# Designing a minibinder for YbhD

The target is YbhD, a LysR family transcriptional regulator from Gammaproteobacteria.

Target sequence: MPINFDLNDLQAFRAVVENGSFRKAAETVQITQPALSRRIEKLESALNVKLFERTTRRVSLTTVGRAFLPQYWMTSTSH

Starting binder: NSFFEEEEEEESEKEKLKAILEILDDIIDFLEGVQKGKLSDKEIRKNLARIIKKIRKKANKENARILPILLPILRMLLAAQQ

Backbone model:
Amino acid sequence: MPINFDLNDLQAFRAVVENGSFRKAAETVQITQPALSRRIEKLESALNVKLFERTTRRVSLTTVGRAFLPQYWMTSTSH
Amino acid sequence: NSFFEEEEEEESEKEKLKAILEILDDIIDFLEGVQKGKLSDKEIRKNLARIIKKIRKKANKENARILPILLPILRMLLAAQQ
Repeated sequence: MPINFDLNDLQAFRAVVENGSFRKAAETVQITQPALSRRIEKLESALNVKLFERTTRRVSLTTVGRAFLPQYWMTSTSH
Repeated sequence: NSFFEEEEEEESEKEKLKAILEILDDIIDFLEGVQKGKLSDKEIRKNLARIIKKIRKKANKENARILPILLPILRMLLAAQQ
């Protein structure tokens, strides 16, 4: 099956994780925010998962990450 | 509140992100080598096995939370190398 994403899409994902913001990530990889968003969407589509929760005001990795994280996460959180 | 806000609890989340970023860097470097034609089929298989082993090792040492995020990515890369 042909893969519907490439190395640029992975680099976009890494930039968002590192910078914590789509705006800063787009600046880091030197593209526009809409182009960055499209690269992330290509990766999510190819993997058939959501990597980021997108609301009108914020992006979060935790929603998708929690769906794939083992239950060990709950015992290691200090509260 | 966002995942990336500065809070006391974010210190543990930053440690998890660090491990994810390290593995992502390894995957990206590997893919660059493949894309540029620098690796033979045998070298591709060796590097892929090494990355999978590293993911499993980091998961055991780093709270086993990284693997479910990165395995789908690696599985898609494996399919592309056929």

All structures and outcomes here come from computational predictions of the interface, not from measurements.

## Variant 1

Problem: With binder swaps phenylalanine 3 to tyrosine, phenylalanine 4 to leucine and isoleucine 27 to phenylalanine, is binding predicted to be tighter than for the parent sequence, initially the starting design?

Solution: No, less tight. Binder loop residues Phe3 and Phe4 have no steady contacts, and Ile27 only grazes target Leu10. The variant cannot be placed reliably, which these sparse contacts do not explain.

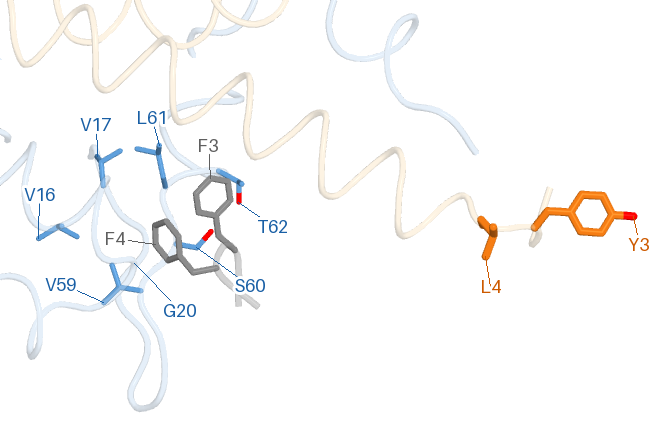
Phenylalanine 3 to tyrosine and phenylalanine 4 to leucine, overlaid on the parent pose near target Val17 and Leu61, with old side chains gray, new ones orange and target residues blue. Dashes in these pictures mark polar contacts in a single prediction; some don't hold up in repeat predictions, and the text doesn't count them.

## Variant 2

Problem: Could you assess whether leucine 31 to serine and arginine 65 to glutamine make a better or worse predicted binder?

Solution: A worse one, with an uncertain pose. Binder Leu31, in helix 1, packs against target Leu7, while Arg65 has no steady partner. Small, polar serine may forfeit that hydrophobic contact.

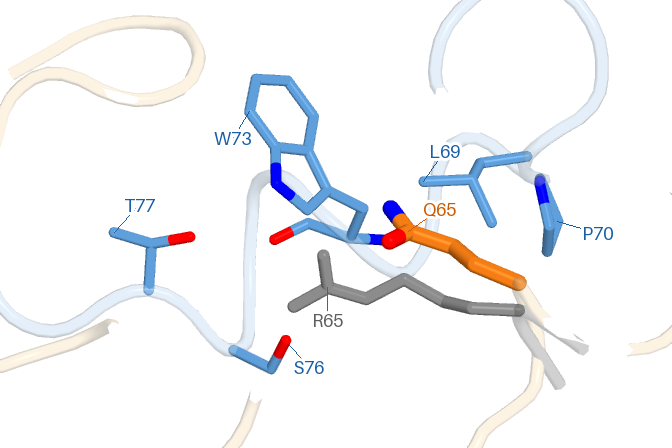
Arginine 65 to glutamine, overlaid on the parent pose near target Pro70 and Trp73.

## Variant 3

Problem: Would predicted binding be better or worse after aspartate 25 to glutamate and glutamate 32 to methionine?

Solution: Worse, apparently, and no dependable pose emerges. Binder Asp25 forms a salt bridge with target Arg14, and Glu32 rests on target Leu7. Glutamate keeps the charge, but its extra length may misalign the bridge.

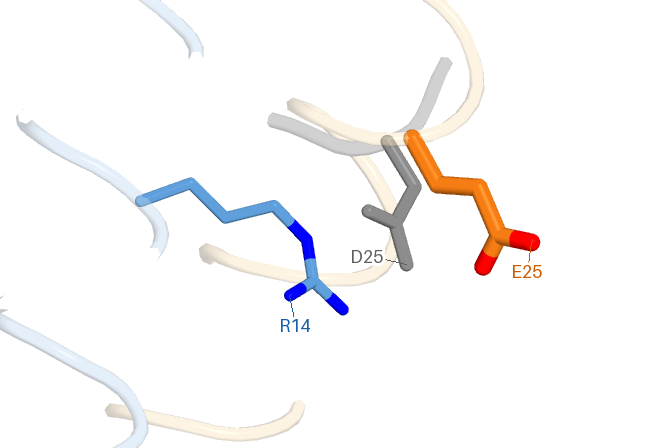
Aspartate 25 to glutamate, overlaid on the parent pose beside target Arg14.

## Variant 4

Problem: Do glutamate 32 to methionine and alanine 80 to lysine weaken or strengthen the modelled association?

Solution: They weaken it, leaving the placement unclear. Besides altering the contact with target Leu7, they replace binder Ala80, which packs on target Ile3 from helix 3. Long, charged lysine may suit that nonpolar neighbor poorly.

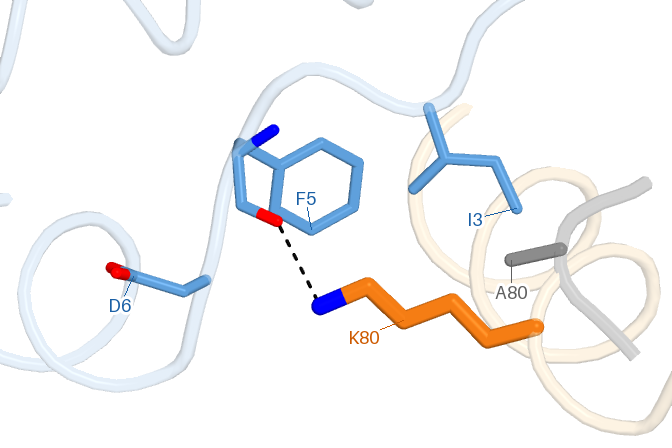
Alanine 80 to lysine, with target Ile3, Phe5 and Asp6.

## Variant 5

Problem: If built, would a variant with phenylalanine 4 to isoleucine, glutamate 32 to proline and isoleucine 69 to glutamate be expected to outbind the parent sequence?

Solution: Probably not; it would fall short, and its pose is unresolved. Of these binder positions, only 32 has a steady contact, with target Leu7. Proline lacks a backbone amide hydrogen and could disrupt helix 1.

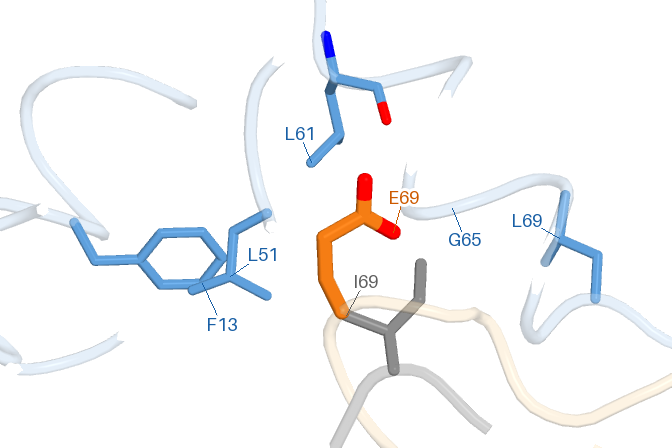
Isoleucine 69 to glutamate, overlaid on the parent pose near target Phe13 and Leu51.

## Variant 6

Problem: Do phenylalanine 4 to methionine, aspartate 25 to arginine and asparagine 63 to leucine give tighter predicted binding?

Solution: No, looser, without a trustworthy pose. Binder loop positions 4 and 63 have no steady partners. Reversing the charge at 25 plausibly trades the salt bridge with target Arg14 for repulsion.

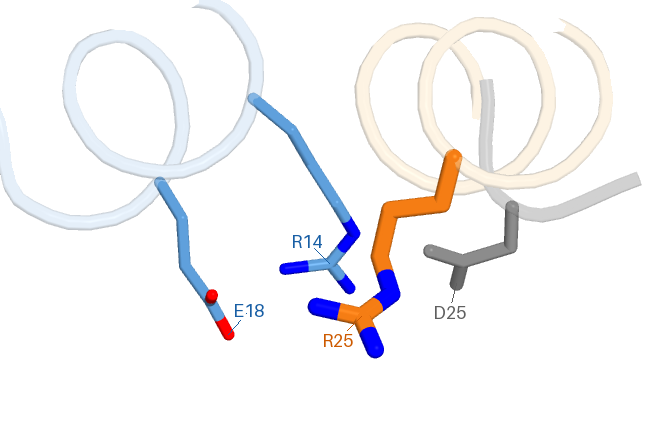
Aspartate 25 to arginine, overlaid on the parent pose near target Arg14 and Glu18.

## Variant 7

Problem: Would you expect a better or worse binder from phenylalanine 3 to tyrosine, glutamine 35 to valine and isoleucine 69 to leucine?

Solution: A worse one, with doubtful placement. Binder Gln35 only brushes target Leu7, and the other two hold no steady contacts, so the cause is unclear.

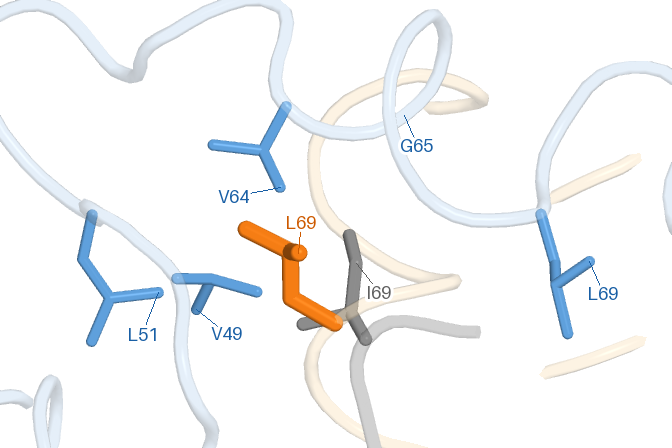
Isoleucine 69 to leucine, with target Val49, Leu51 and Val64.

## Variant 8

Problem: Would modelled binding improve or worsen after isoleucine 28 to asparagine and isoleucine 66 to arginine?

Solution: It would worsen, with no convincing pose. Binder Ile28 packs on target Leu10 and Arg14, whereas Ile66 has no steady partner. Polar asparagine probably substitutes poorly in that hydrophobic packing.

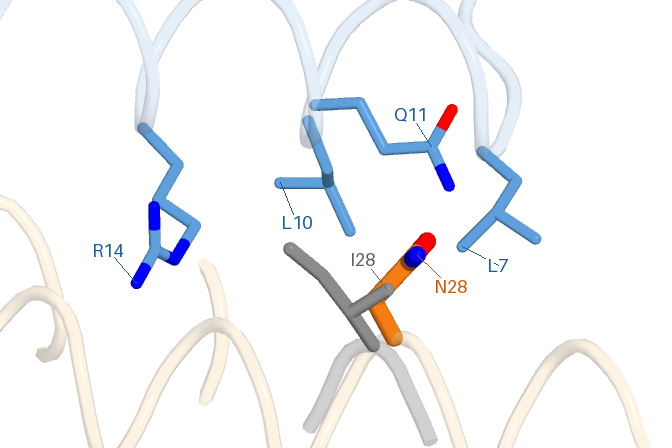
Isoleucine 28 to asparagine, overlaid on the parent pose near target Leu10 and Arg14.

## Variant 9

Problem: Do asparagine 1 to valine, glutamate 9 to serine and isoleucine 27 to phenylalanine strengthen or weaken the predicted association?

Solution: They weaken it, and the pose is uncertain. Among these binder residues, only Ile27 reaches the target, lightly, at Leu10. Both variants with Phe27 lose ground, so the ring may fit badly, though neither isolates it.

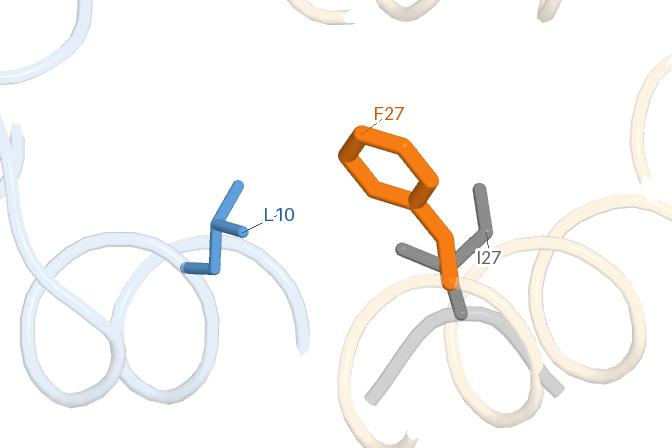
Isoleucine 27 to phenylalanine, beside target Leu10.

## Variant 10

Problem: Would a binder built with phenylalanine 4 to alanine, glutamate 13 to aspartate and proline 68 to lysine be expected to beat the parent sequence?

Solution: Probably not; it would trail, with no reliable placement. None of these binder residues steadily touches the target, so contacts offer no explanation.

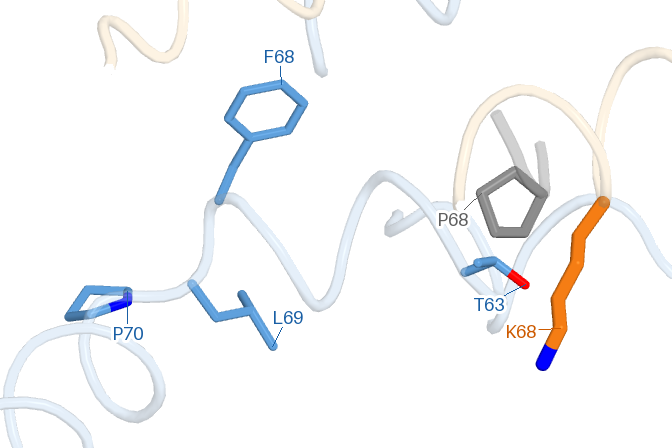
Proline 68 to lysine, with target Thr63, Phe68 and Pro70.

## Variant 11

Problem: Do leucine 17 to threonine, isoleucine 27 to methionine and methionine 76 to alanine tighten predicted binding?

Solution: Yes, and this becomes the parent sequence. Binder positions 17 and 27 still just graze target Val17 and Leu10, respectively. The pose shifts: where binder Met76 packed on target Ala46 and Leu47, Ala76 meets target Phe5, and binder Ile73 gains target Leu10. The smaller side chain may let helix 3 settle differently, but the three swaps share the credit.

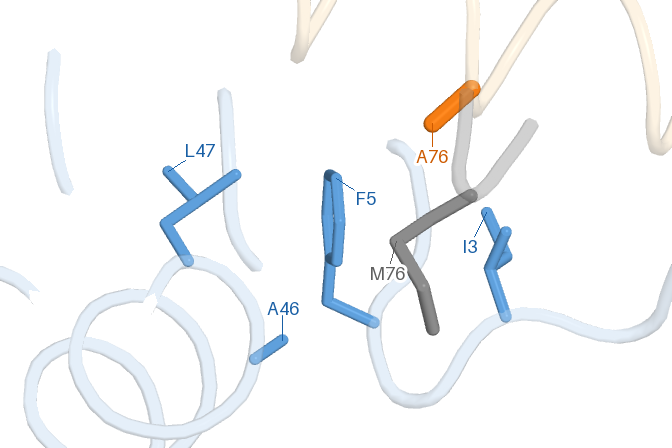
Methionine 76 to alanine, with target Phe5, Ala46 and Leu47.

## Variant 12

Problem: Could you judge whether glutamate 32 to threonine and asparagine 60 to arginine make a better or worse predicted binder?

Solution: A better one, and both swaps carry forward. Binder position 32 now only skims target Leu7, with either side chain, and position 60 in helix 2 has no steady partner. As the pose moves, binder Met27 packs on target Leu10 while binder Ile20 loses target Val17, so the benefit may be indirect.

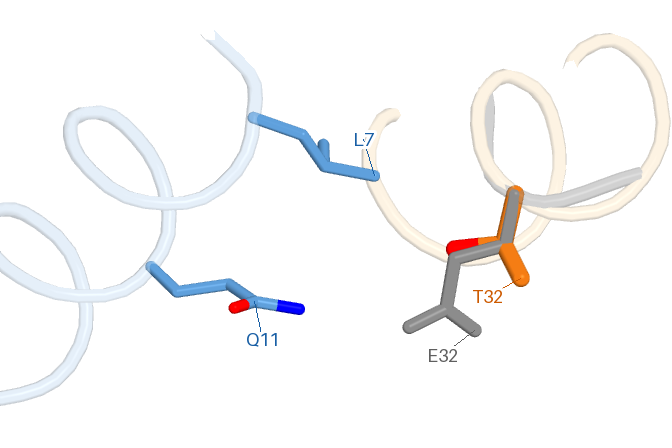
Glutamate 32 to threonine, with target Leu7 and Gln11.

## Variant 13

Problem: Would predicted binding be better or worse after serine 2 to proline, glutamate 13 to glutamine and arginine 65 to alanine?

Solution: Neither; it should be similar, and the parent sequence stays. Binder Arg65 packs against the like-charged target Arg66, whereas Ala65 rests on target Gly65. Relief from repulsion may offset lost packing. Binder Gln13 picks up only faint contact with target Leu61 and Thr62, and position 2 remains unengaged.

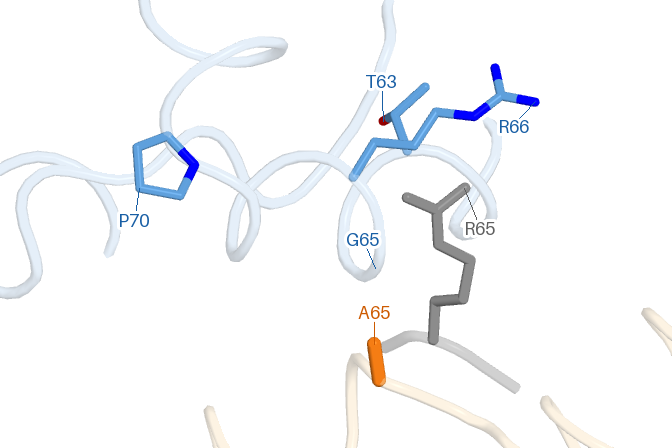
Arginine 65 to alanine, with target Gly65 and Arg66.

## Variant 14

Problem: Do leucine 21 to asparagine, isoleucine 28 to tyrosine and proline 68 to alanine weaken or strengthen the computed association?

Solution: They weaken it greatly, and no credible pose remains. In the parent sequence, binder Leu21 packs on target Arg14, Val17 and Glu18, binder Ile28 on target Leu10, Gln11 and Arg14, and binder Pro68 on target Trp73. Asparagine may be too polar and tyrosine too bulky for these sites.

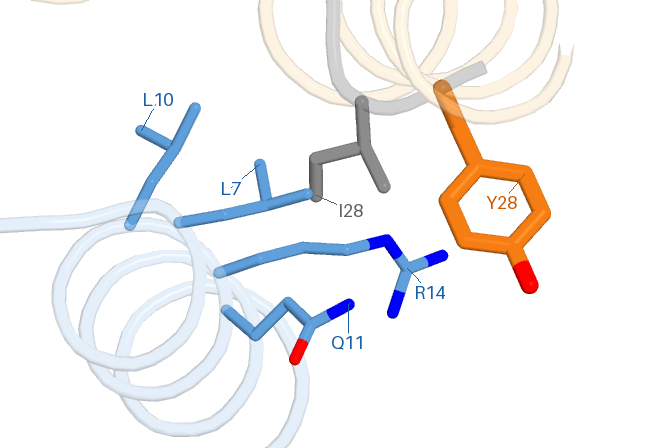
Isoleucine 28 to tyrosine, overlaid on the parent pose near target Leu10, Gln11 and Arg14.

## Variant 15

Problem: If made, would a variant with alanine 64 to proline and isoleucine 66 to phenylalanine be expected to outbind the parent sequence?

Solution: Probably not; it would fall far short. Binder Ile66 packs on target Leu61, but Phe66 finds no steady partner, and position 64 has none either way. The pose shifts, and binder Ile20 regains target Val17. The ring may not fit where isoleucine does, though proline could also contribute.

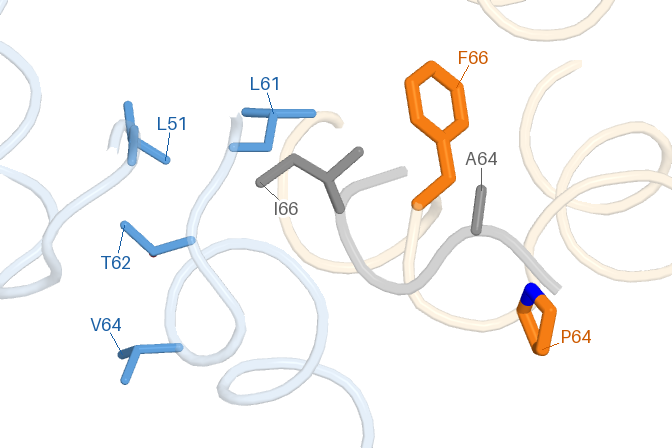
Isoleucine 66 to phenylalanine and alanine 64 to proline, with target Leu51, Leu61 and Val64.

## Variant 16

Problem: Do leucine 21 to tyrosine and arginine 65 to tryptophan give tighter predicted binding?

Solution: No, much looser, with the pose undetermined. Large rings replace binder Leu21, which lies against target Arg14, Val17 and Glu18, and binder Arg65, beside target Arg66. Both variants replacing Leu21 fare badly, suggesting that its size and nonpolar character matter.

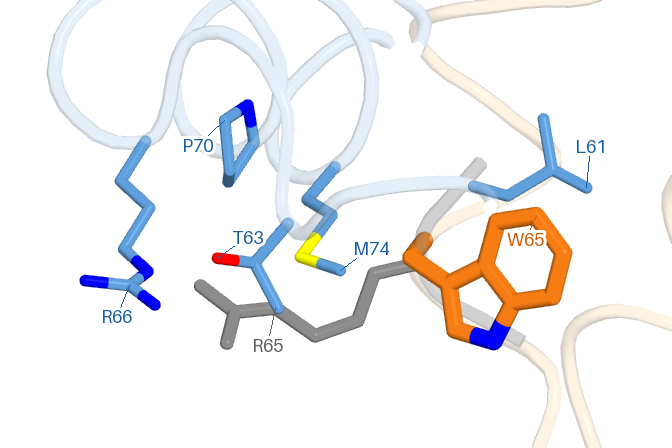
Arginine 65 to tryptophan, overlaid on the parent pose near target Arg66 and Pro70.

## Variant 17

Problem: Could you say whether phenylalanine 4 to leucine and alanine 64 to proline make a better or worse predicted binder?

Solution: A far worse one. Neither position steadily contacts the target before or after, yet the pose shifts. Binder Met27 loses target Leu10 and binder Leu77 loses target Asp6, while binder Thr17 and Ile73 gain target Val17 and Phe13, respectively. How the swaps cause this is unclear.

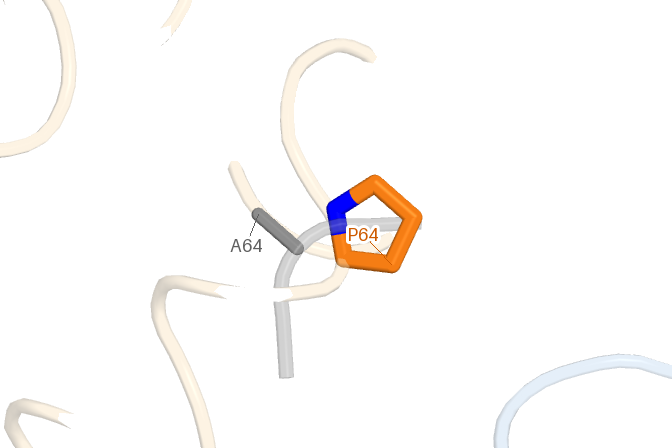
Alanine 64 to proline, with no target residue close enough to show.

## Variant 18

Problem: Would modelled binding be better or worse after serine 2 to proline, glutamate 62 to threonine and alanine 64 to proline?

Solution: Better, and this becomes the parent sequence. No swapped residue steadily touches the target, but in the shifted pose binder Glu13 gains target Pro70 and Gln71, and binder Ile20 gains target Phe68. Binder Leu24 loses target Leu10. Swaps around the turn between helices 2 and 3 may reposition the binder. Pro64 also appears in two much poorer variants, so its effect seems to depend on the accompanying swaps.

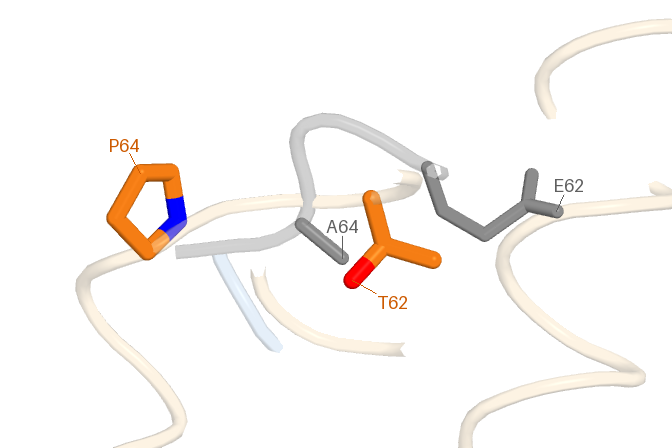
Alanine 64 to proline and glutamate 62 to threonine, with the old binder overlaid on the new pose and no target residue close enough to show.

## Variant 19

Problem: Do lysine 14 to arginine, isoleucine 28 to valine and leucine 31 to arginine weaken or strengthen the predicted association?

Solution: They weaken it sharply, leaving no firm placement. In the parent sequence, binder Lys14 packs on target Gln71, binder Ile28 on target Leu10, Gln11 and Arg14, and binder Leu31 on target Leu7. Valine may underfill its site, while Arg31 would bring charge to a hydrophobic contact.

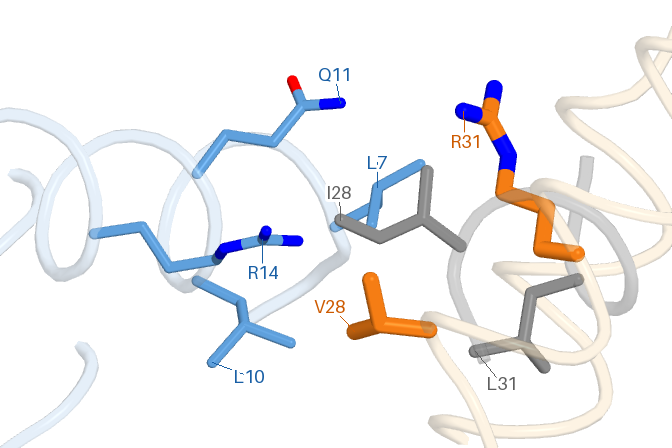
Isoleucine 28 to valine and leucine 31 to arginine, with target Leu7, Leu10, Gln11 and Arg14.

## What the target wants

The best design is variant 18, which combines its swaps with those of variants 11 and 12. It is predicted to bind far better than the starting design, through a confidently modelled interface.

Final binder: NPFFEEEEEEESEKEKTKAILEILDDMIDFLTGVQKGKLSDKEIRKNLARIIKKIRKKARKTNPRILPILLPILRALLAAQQ

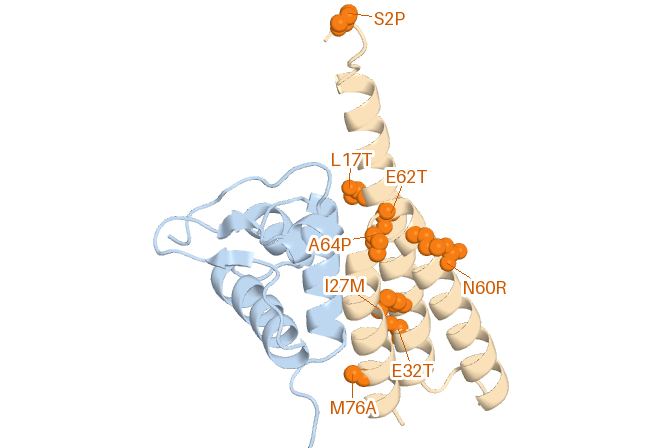
The final complex, with the target pale blue, the binder pale orange and side chains that differ from the start as orange spheres.

The predictions favor a largely hydrophobic face built from two helices. On binder helix 1, medium-sized nonpolar Leu21, Leu24, Met27, Ile28 and Leu31 cover the target helix from Leu7 to Glu18, while binder Asp25 supplies a short acidic partner for target Arg14. Binder Glu13 and Lys14 pack at the edge, by target Gln71.

On binder helix 3, aliphatic Ile66, Ile69 and Leu70 join Ile20 from helix 1 around target Phe68. Binder Ile73 and Leu77 meet target Phe5 and Leu10, and small alanines at binder positions 76 and 80 sit against target Phe5 and Ile3.

The predictions disfavor variants with aromatic rings at binder positions 21, 27, 28 or 66, polar or smaller residues at 21, 28 or 31, a replacement for Asp25, or lysine at 80. Because every variant combines swaps, these preferences are inferences, and even positions away from the interface deserve care, since changing them can shift the whole modelled pose.